The target is the cell wall hydrolase from Arboricoccus pini.

Target sequence: MFRHASRRLASHDLRSGLRNPLRFRRSFPTALTTIFVLILTAIGPARAADDQGQDRTVDLLARTIFHEASGEGRLGMIAVGWVVLNRTRDPSFPRSVADVVQERHGRACQWSWACATQREPHGTSWQRAQTIAAMMLKDPPPDPTNGAVWLQHAQASEPRWGFTVYKTARIGNHAFYGRNPVGDLDVATR

Starting minibinder: MKLSPEKKELIRKIIKSDDPEEFIKELTTDEEKIAAIHALLYLLGRGVMTPDEVMEELEKVFA

Predicted complex (target, then binder):
Amino acid sequence: MFRHASRRLASHDLRSGLRNPLRFRRSFPTALTTIFVLILTAIGPARAADDQGQDRTVDLLARTIFHEASGEGRLGMIAVGWVVLNRTRDPSFPRSVADVVQERHGRACQWSWACATQREPHGTSWQRAQTIAAMMLKDPPPDPTNGAVWLQHAQASEPRWGFTVYKTARIGNHAFYGRNPVGDLDVATR
Amino acid sequence: MKLSPEKKELIRKIIKSDDPEEFIKELTTDEEKIAAIHALLYLLGRGVMTPDEVMEELEKVFA
Repeated sequence: MFRHASRRLASHDLRSGLRNPLRFRRSFPTALTTIFVLILTAIGPARAADDQGQDRTVDLLARTIFHEASGEGRLGMIAVGWVVLNRTRDPSFPRSVADVVQERHGRACQWSWACATQREPHGTSWQRAQTIAAMMLKDPPPDPTNGAVWLQHAQASEPRWGFTVYKTARIGNHAFYGRNPVGDLDVATR
Repeated sequence: MKLSPEKKELIRKIIKSDDPEEFIKELTTDEEKIAAIHALLYLLGRGVMTPDEVMEELEKVFA
């Protein structure tokens, strides 16, 4: 809804005295200057510089997955990872994985492991969490949470976030909540 | 927890099929379960999970 109002205001801002029917046609002299195609190489040049930051980000995401979902199997681990990724794409949350997993409101960490004294993770569940985190940061599976940005234990009392949320999935022992009802999002794009 | 033999067989077909969408539609219309199936099939195709592991997870989804 708010998006529509913005578009109407943008329509009031007329383009440089040009009307609708003729704007792009005059712009075609830039055919010599428009050719891009750096998209093909955008991945290669930054890879070496990203590896050390990627390893730290993988570790932070893996610790979040492990502490939230070590008993849930891979589907539950994927689901927790997606809450973190969905938050990075939501303007109400920090924009990076590292900042999301370390987010505080006052003295309270949004992910309890981040404020707690923790033994080093170990075992098969830790190895799975690391594998899943690395995969999700490179090429995540479809989102089984349907866009969730909140989760809680499935046996917990009704959520009290002070705003409207929609239960979008239950996976293992967690309930997942988002801003939109299931069906407003294309499952195939997740 | 016991799934019907019919549902177990559909899950086996989903895991083995090159084009599982019709079997998925036959198994469920629940969008939450469909999203879980697609996530698991993606992990299967990437070699992150074995067919037996996917079967085990799907049995939990439908239990």

All structures and binding outcomes here are computed predictions, with no affinity measurements behind them.

The first step mutates the binder to A36S/A39V/L43F, which is predicted to destabilize the complex severely. These positions lie on the binder's third helix, where A36 touches target L75, A39 meets target P144, and L43 rests on target I78 and M135. The variant has no reliable docking position. Added polarity or bulk could disturb this nonpolar face, but the effects cannot be separated. The starting design remains the current lead.

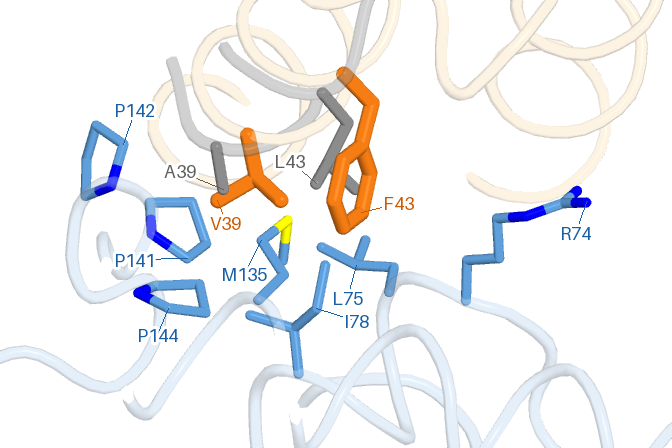
A39V and L43F near target L75, I78, M135 and P144, with old side chains gray, new ones orange and target residues blue. Each close-up shows one of several predicted models, with close polar atoms joined by dashes; only those that persist from model to model count as bonds in the text.

Step 2 tries A39I alone, and the model finds it much less likely to bind. Alanine sits against target P144, whereas with isoleucine no clear binding mode emerges. The space beside the proline probably cannot take a larger, branched side chain.

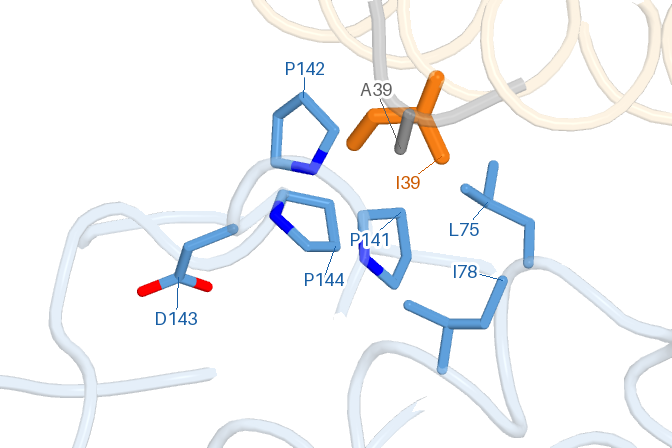
A39I with target L75, I78 and P141 to P144.

With E32I/A36M/L43V in step 3, the modelled interface deteriorates sharply. Binder E32 originally lies on the target strand at T168 and A169, and the variant's placement is uncertain. Methionine may crowd target L75 and valine may fall short of target I78 and M135, though neither is tested alone.

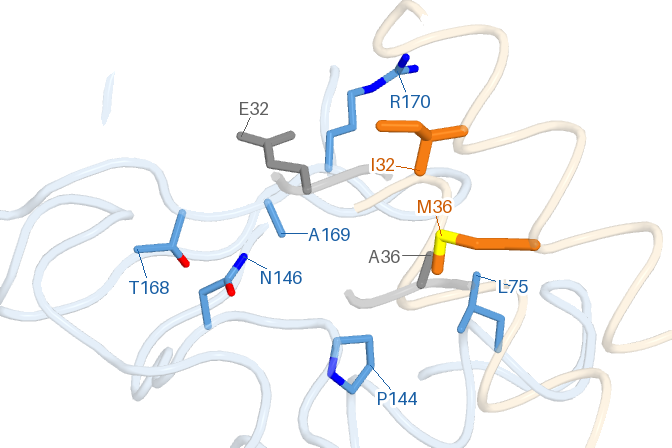
E32I and A36M, overlaid on the earlier pose, with target L75, T168, A169 and R170.

Step 4, E31P/A36L/L43Y, is predicted to weaken binding. Binder E31 had touched target V182, but the variant does not settle into a dependable pose. Proline restricts the helix backbone, while leucine and tyrosine add bulk facing target L75 and I78; any of these could contribute.

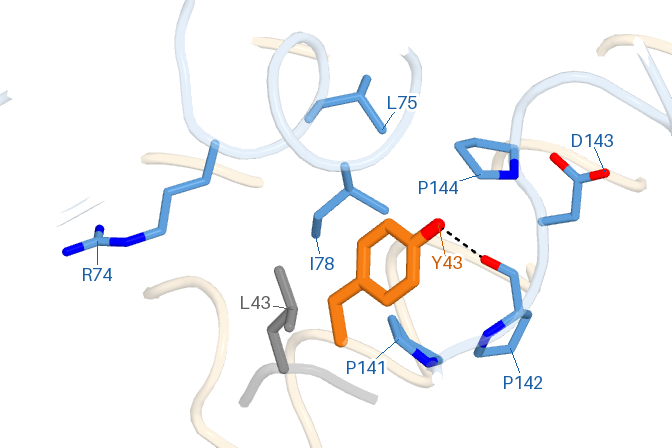
L43Y with target R74, L75, I78 and P141 to P144.

In step 5, Y42R/M49F/E57K makes binding far less likely, by the model, and leaves the pose unresolved. Binder Y42 had hydrogen-bonded to target D139 and covered P140 to P142, a proline stretch well suited to a flat ring. Loop residue M49 lay against target R74, and E57, on the fourth helix, only grazed that region. Losing the ring, or bringing lysine near the target's arginine, may be responsible.

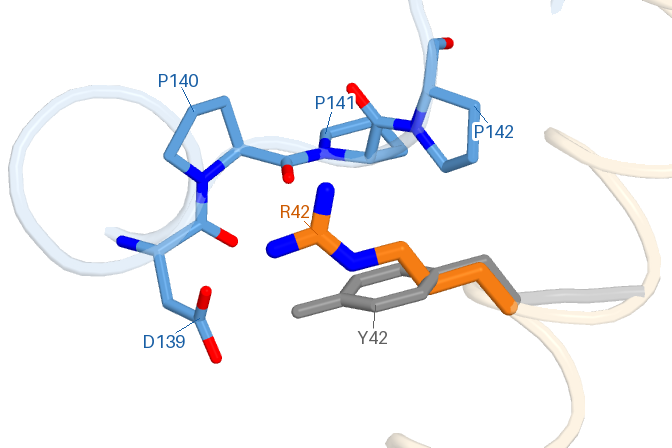
Y42R, overlaid on the earlier pose, with target D139 to P142.

The modelled interface also deteriorates with H38Q/L43E/E57S in step 6, where no trustworthy pose is found. These mutations remove the binder's H38 ring from target P142 and put a charge where L43 met target I78 and M135. Burying glutamate there is a plausible cost, although the other mutations may share the blame.

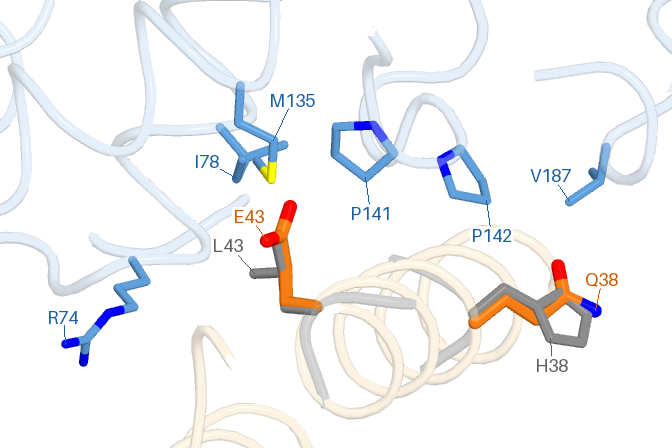
L43E and H38Q, overlaid on the earlier pose, with target I78, M135 and P142.

Step 7 makes the single mutation L40E, for a large predicted loss of binding. Leucine forms a hydrophobic contact with target L75, and the glutamate variant cannot be placed with confidence. A carboxylate is a poor partner for that nonpolar side chain.

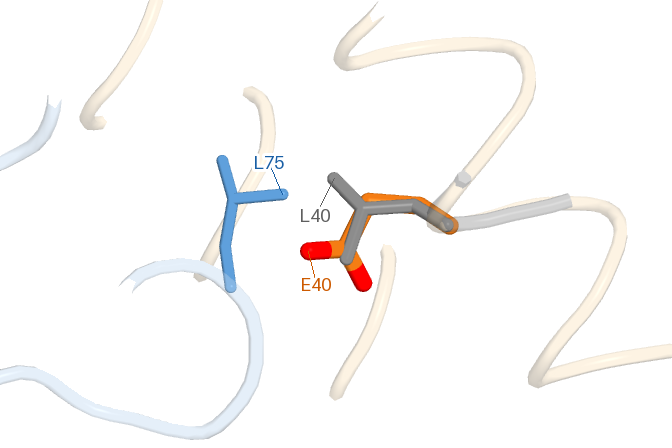
L40E, overlaid on the earlier pose, with target L75.

L40M, in step 8, is likewise predicted to destabilize the complex strongly, again without a defined pose. Methionine is nonpolar, so charge cannot explain both results at this position. The fit against target L75, or within the binder itself, seems to depend on leucine's shape.

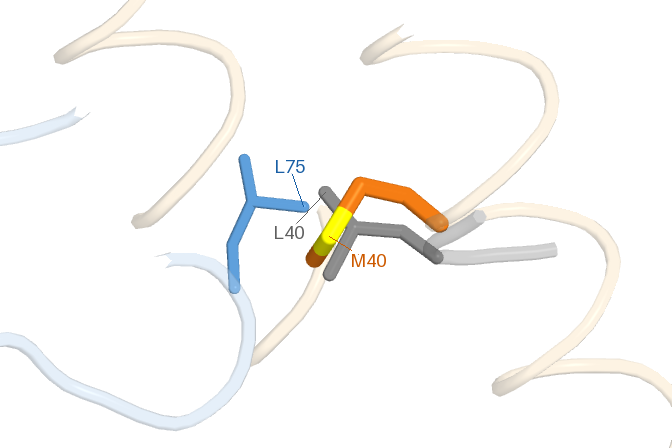
L40M beside target L75.

Step 9 combines E32L/R46K/E57R, and the design is much less likely to bind, by the model. Binder R46 had formed a salt bridge with target D139. Lysine keeps the charge but has less reach, and arginine at 57 could repel target R74. With the docking uncertain, no single mutation can be held responsible.

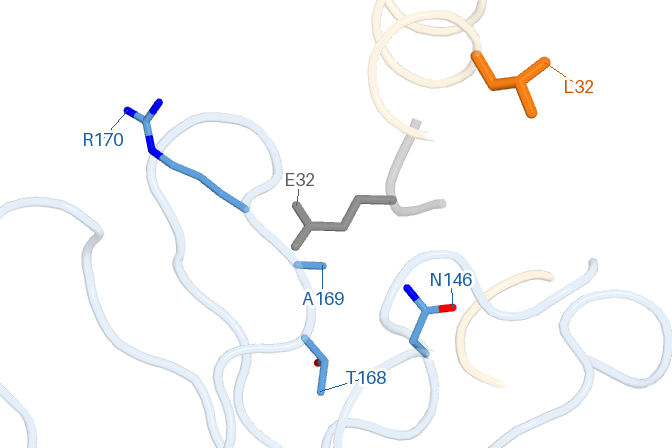
E32L, overlaid on the earlier pose, with target N146 and T168 to R170.

Predicted binding weakens with E53S in step 10. This glutamate on the binder's fourth helix makes a salt bridge with target R74, which a short, neutral serine cannot replace. The variant lacks a convincing pose, suggesting that the charge pair helps position the binder.

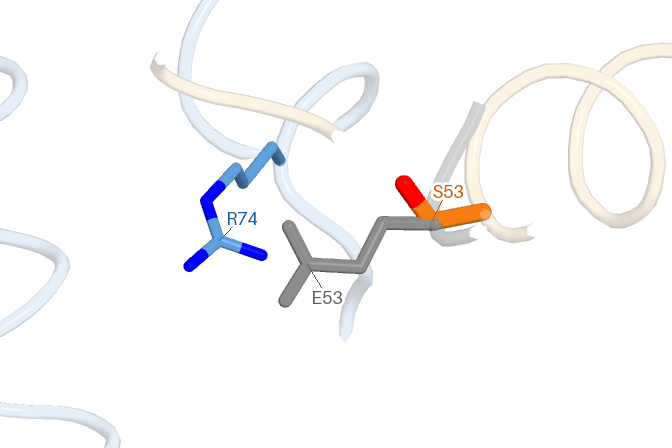
E53S beside target R74.

Step 11 introduces E31R, which is predicted to stabilize the complex. Arginine keeps the contact with target V182 and adds packing and a salt bridge with target D186, so replacing a like charge with an opposite one probably helps. Elsewhere, binder E57 now touches target G73 and hydrogen-bonds to the backbone of R74 and L75. This variant becomes the current lead.

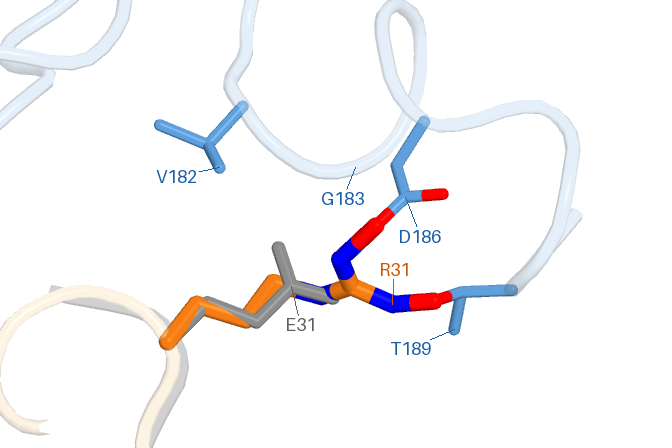
E31R with target V182, G183, D186 and T189.

Applied to that lead in step 12, R31Q/A39I/M49D greatly weakens predicted binding, and the pose is no longer clear. Glutamine cannot form the salt bridge to target D186, and aspartate removes methionine's nonpolar surface from target R74. A39I was already very costly alone and may be enough to explain the result.

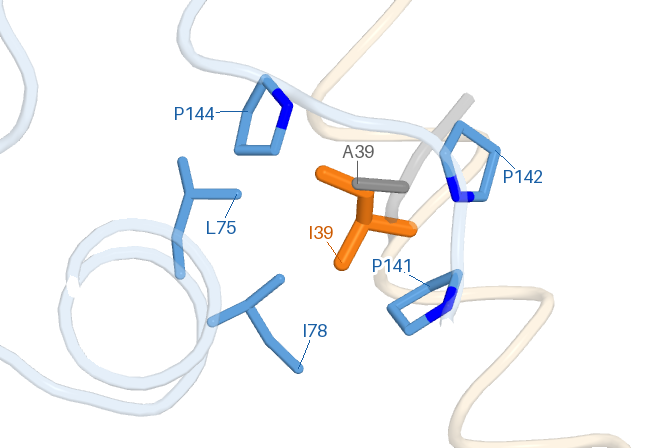
A39I with target L75, I78, P141, P142 and P144.

Step 13 tests E32L by itself, and the modelled interface deteriorates markedly. In the current lead, E32 touches target A169 and hydrogen-bonds to the backbone of R170. Leucine contacts target T168, A169 and V182 but gives up that bond, and binder E57 loses its bond to the target L75 backbone. In this setting, the extra packing apparently does not compensate.

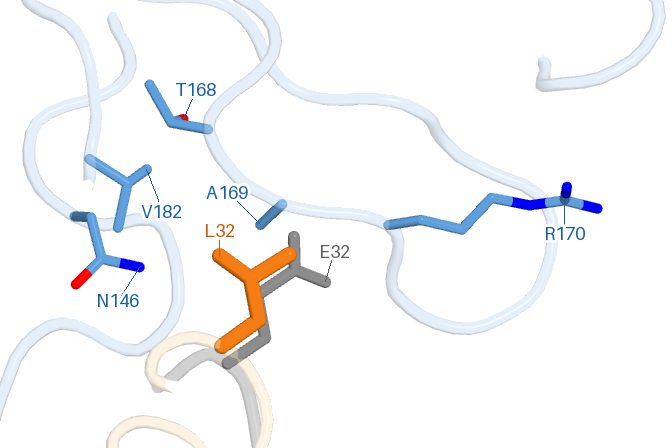
E32L with target N146, T168, A169, R170 and V182.

R31W, in step 14, is predicted to destabilize the complex substantially. Tryptophan retains target V182 and reaches N146, but loses both the packing and the salt bridge with D186. A bulky, neutral ring appears to suit this acidic neighborhood less well than a flexible, positive side chain.

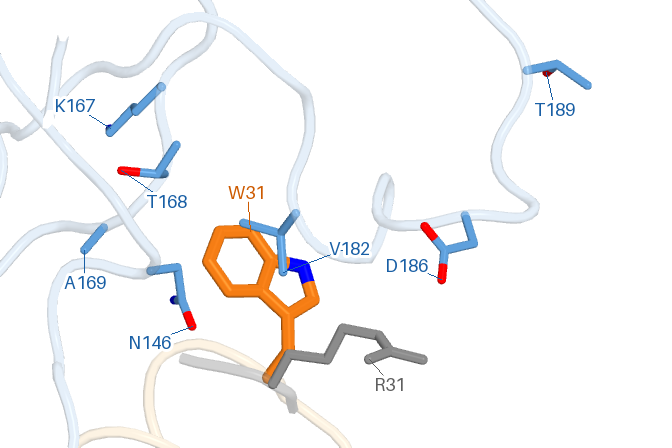
R31W with target N146, V182 and D186.

With Y42H in step 15, the modelled interface improves greatly. Histidine keeps the hydrogen bond to the target D139 backbone and the contacts with P140 to P142, and it packs against D139 in place of tyrosine's other hydrogen bond. Binder L43 gains target P141, V48 gains target M135, and E57 gains packing on target R74, so the smaller ring may let the binder sit closer. Binder R31 loses target D186, which suggests that salt bridge is dispensable here. The current lead now carries E31R/Y42H.

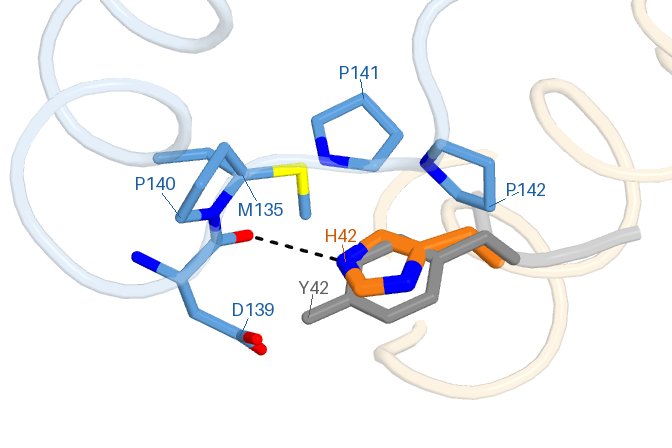
Y42H with target M135 and D139 to P142.

Step 16 adds D30S/E32L/G45R and is predicted to strengthen binding. Neither binder position 30 nor 45 touches the target consistently, before or after. L32 keeps target A169 but loses the bond to the R170 backbone, while binder R46 gains packing on target D139 and A35 leaves target P144. These contacts do not explain the gain. E32L was very unfavorable alone in step 13, so its effect may depend on H42 or the accompanying mutations. All three pass into the current lead.

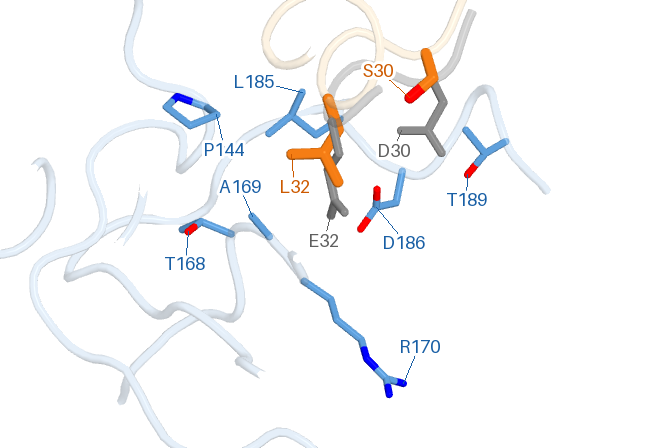
E32L and D30S with target T168 to R170, L185 and D186.

In step 17, L43A leaves predicted binding essentially unchanged. Leucine touches target R74, I78, M135 and P141, whereas alanine retains only M135. That packing seems to contribute little in this background, and the earlier losses involving position 43 all included other mutations. The current lead keeps L43.

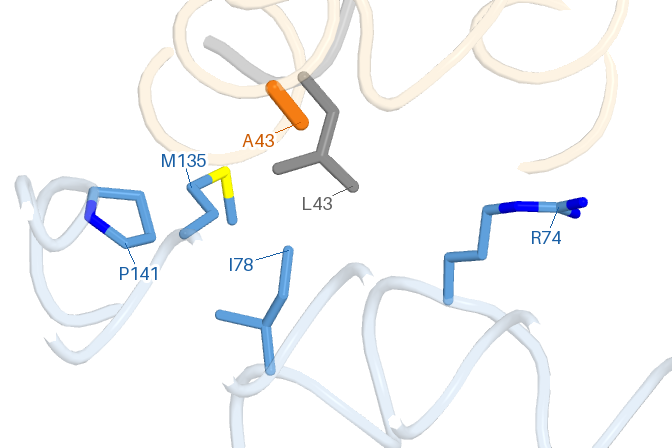
L43A with target R74, I78, M135 and P141.

The best design is that of step 16, carrying D30S/E31R/E32L/Y42H/G45R. It has a confidently modelled interface and is much more likely to bind than the starting design, by the model.

Final sequence: MKLSPEKKELIRKIIKSDDPEEFIKELTTSRLKIAAIHALLHLLRRGVMTPDEVMEELEKVFA

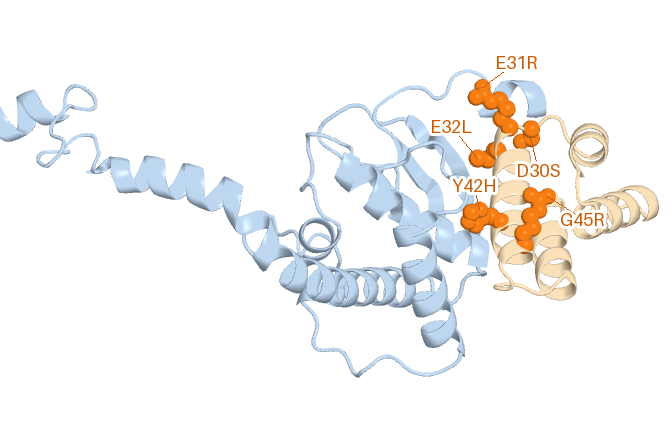
The final complex, with the target pale blue, the binder pale orange and side chains that differ from the start as orange spheres.

The predictions favor a binder that lays a helix between target L75 and the proline-rich loop at D139 to P144. Binder position 40 prefers leucine over glutamate or methionine, and 39 prefers alanine over isoleucine. Alanine at 36 also faces target L75, though its replacements were only tried in combination. At 42, histidine is clearly favored over tyrosine for covering the target prolines and bonding to the D139 backbone, with binder H38 alongside on target P142. Position 43 accepts leucine or, in the final design, alanine.

Charged partners flank this core. Binder R46 pairs with target D139, E53 pairs with target R74 and R128, and E57 bonds to the target backbone at R74 and L75. Nonpolar binder V48 covers target T131 and M135, while M49 lies against target R74. At 31, arginine is favored over glutamate or tryptophan, although it ends up against target L185 without its salt bridge. Leucine at 32 is supported only together with the other final mutations. The predictions argue against extra bulk at 39, replacing L40, and removing the negative charge at 53.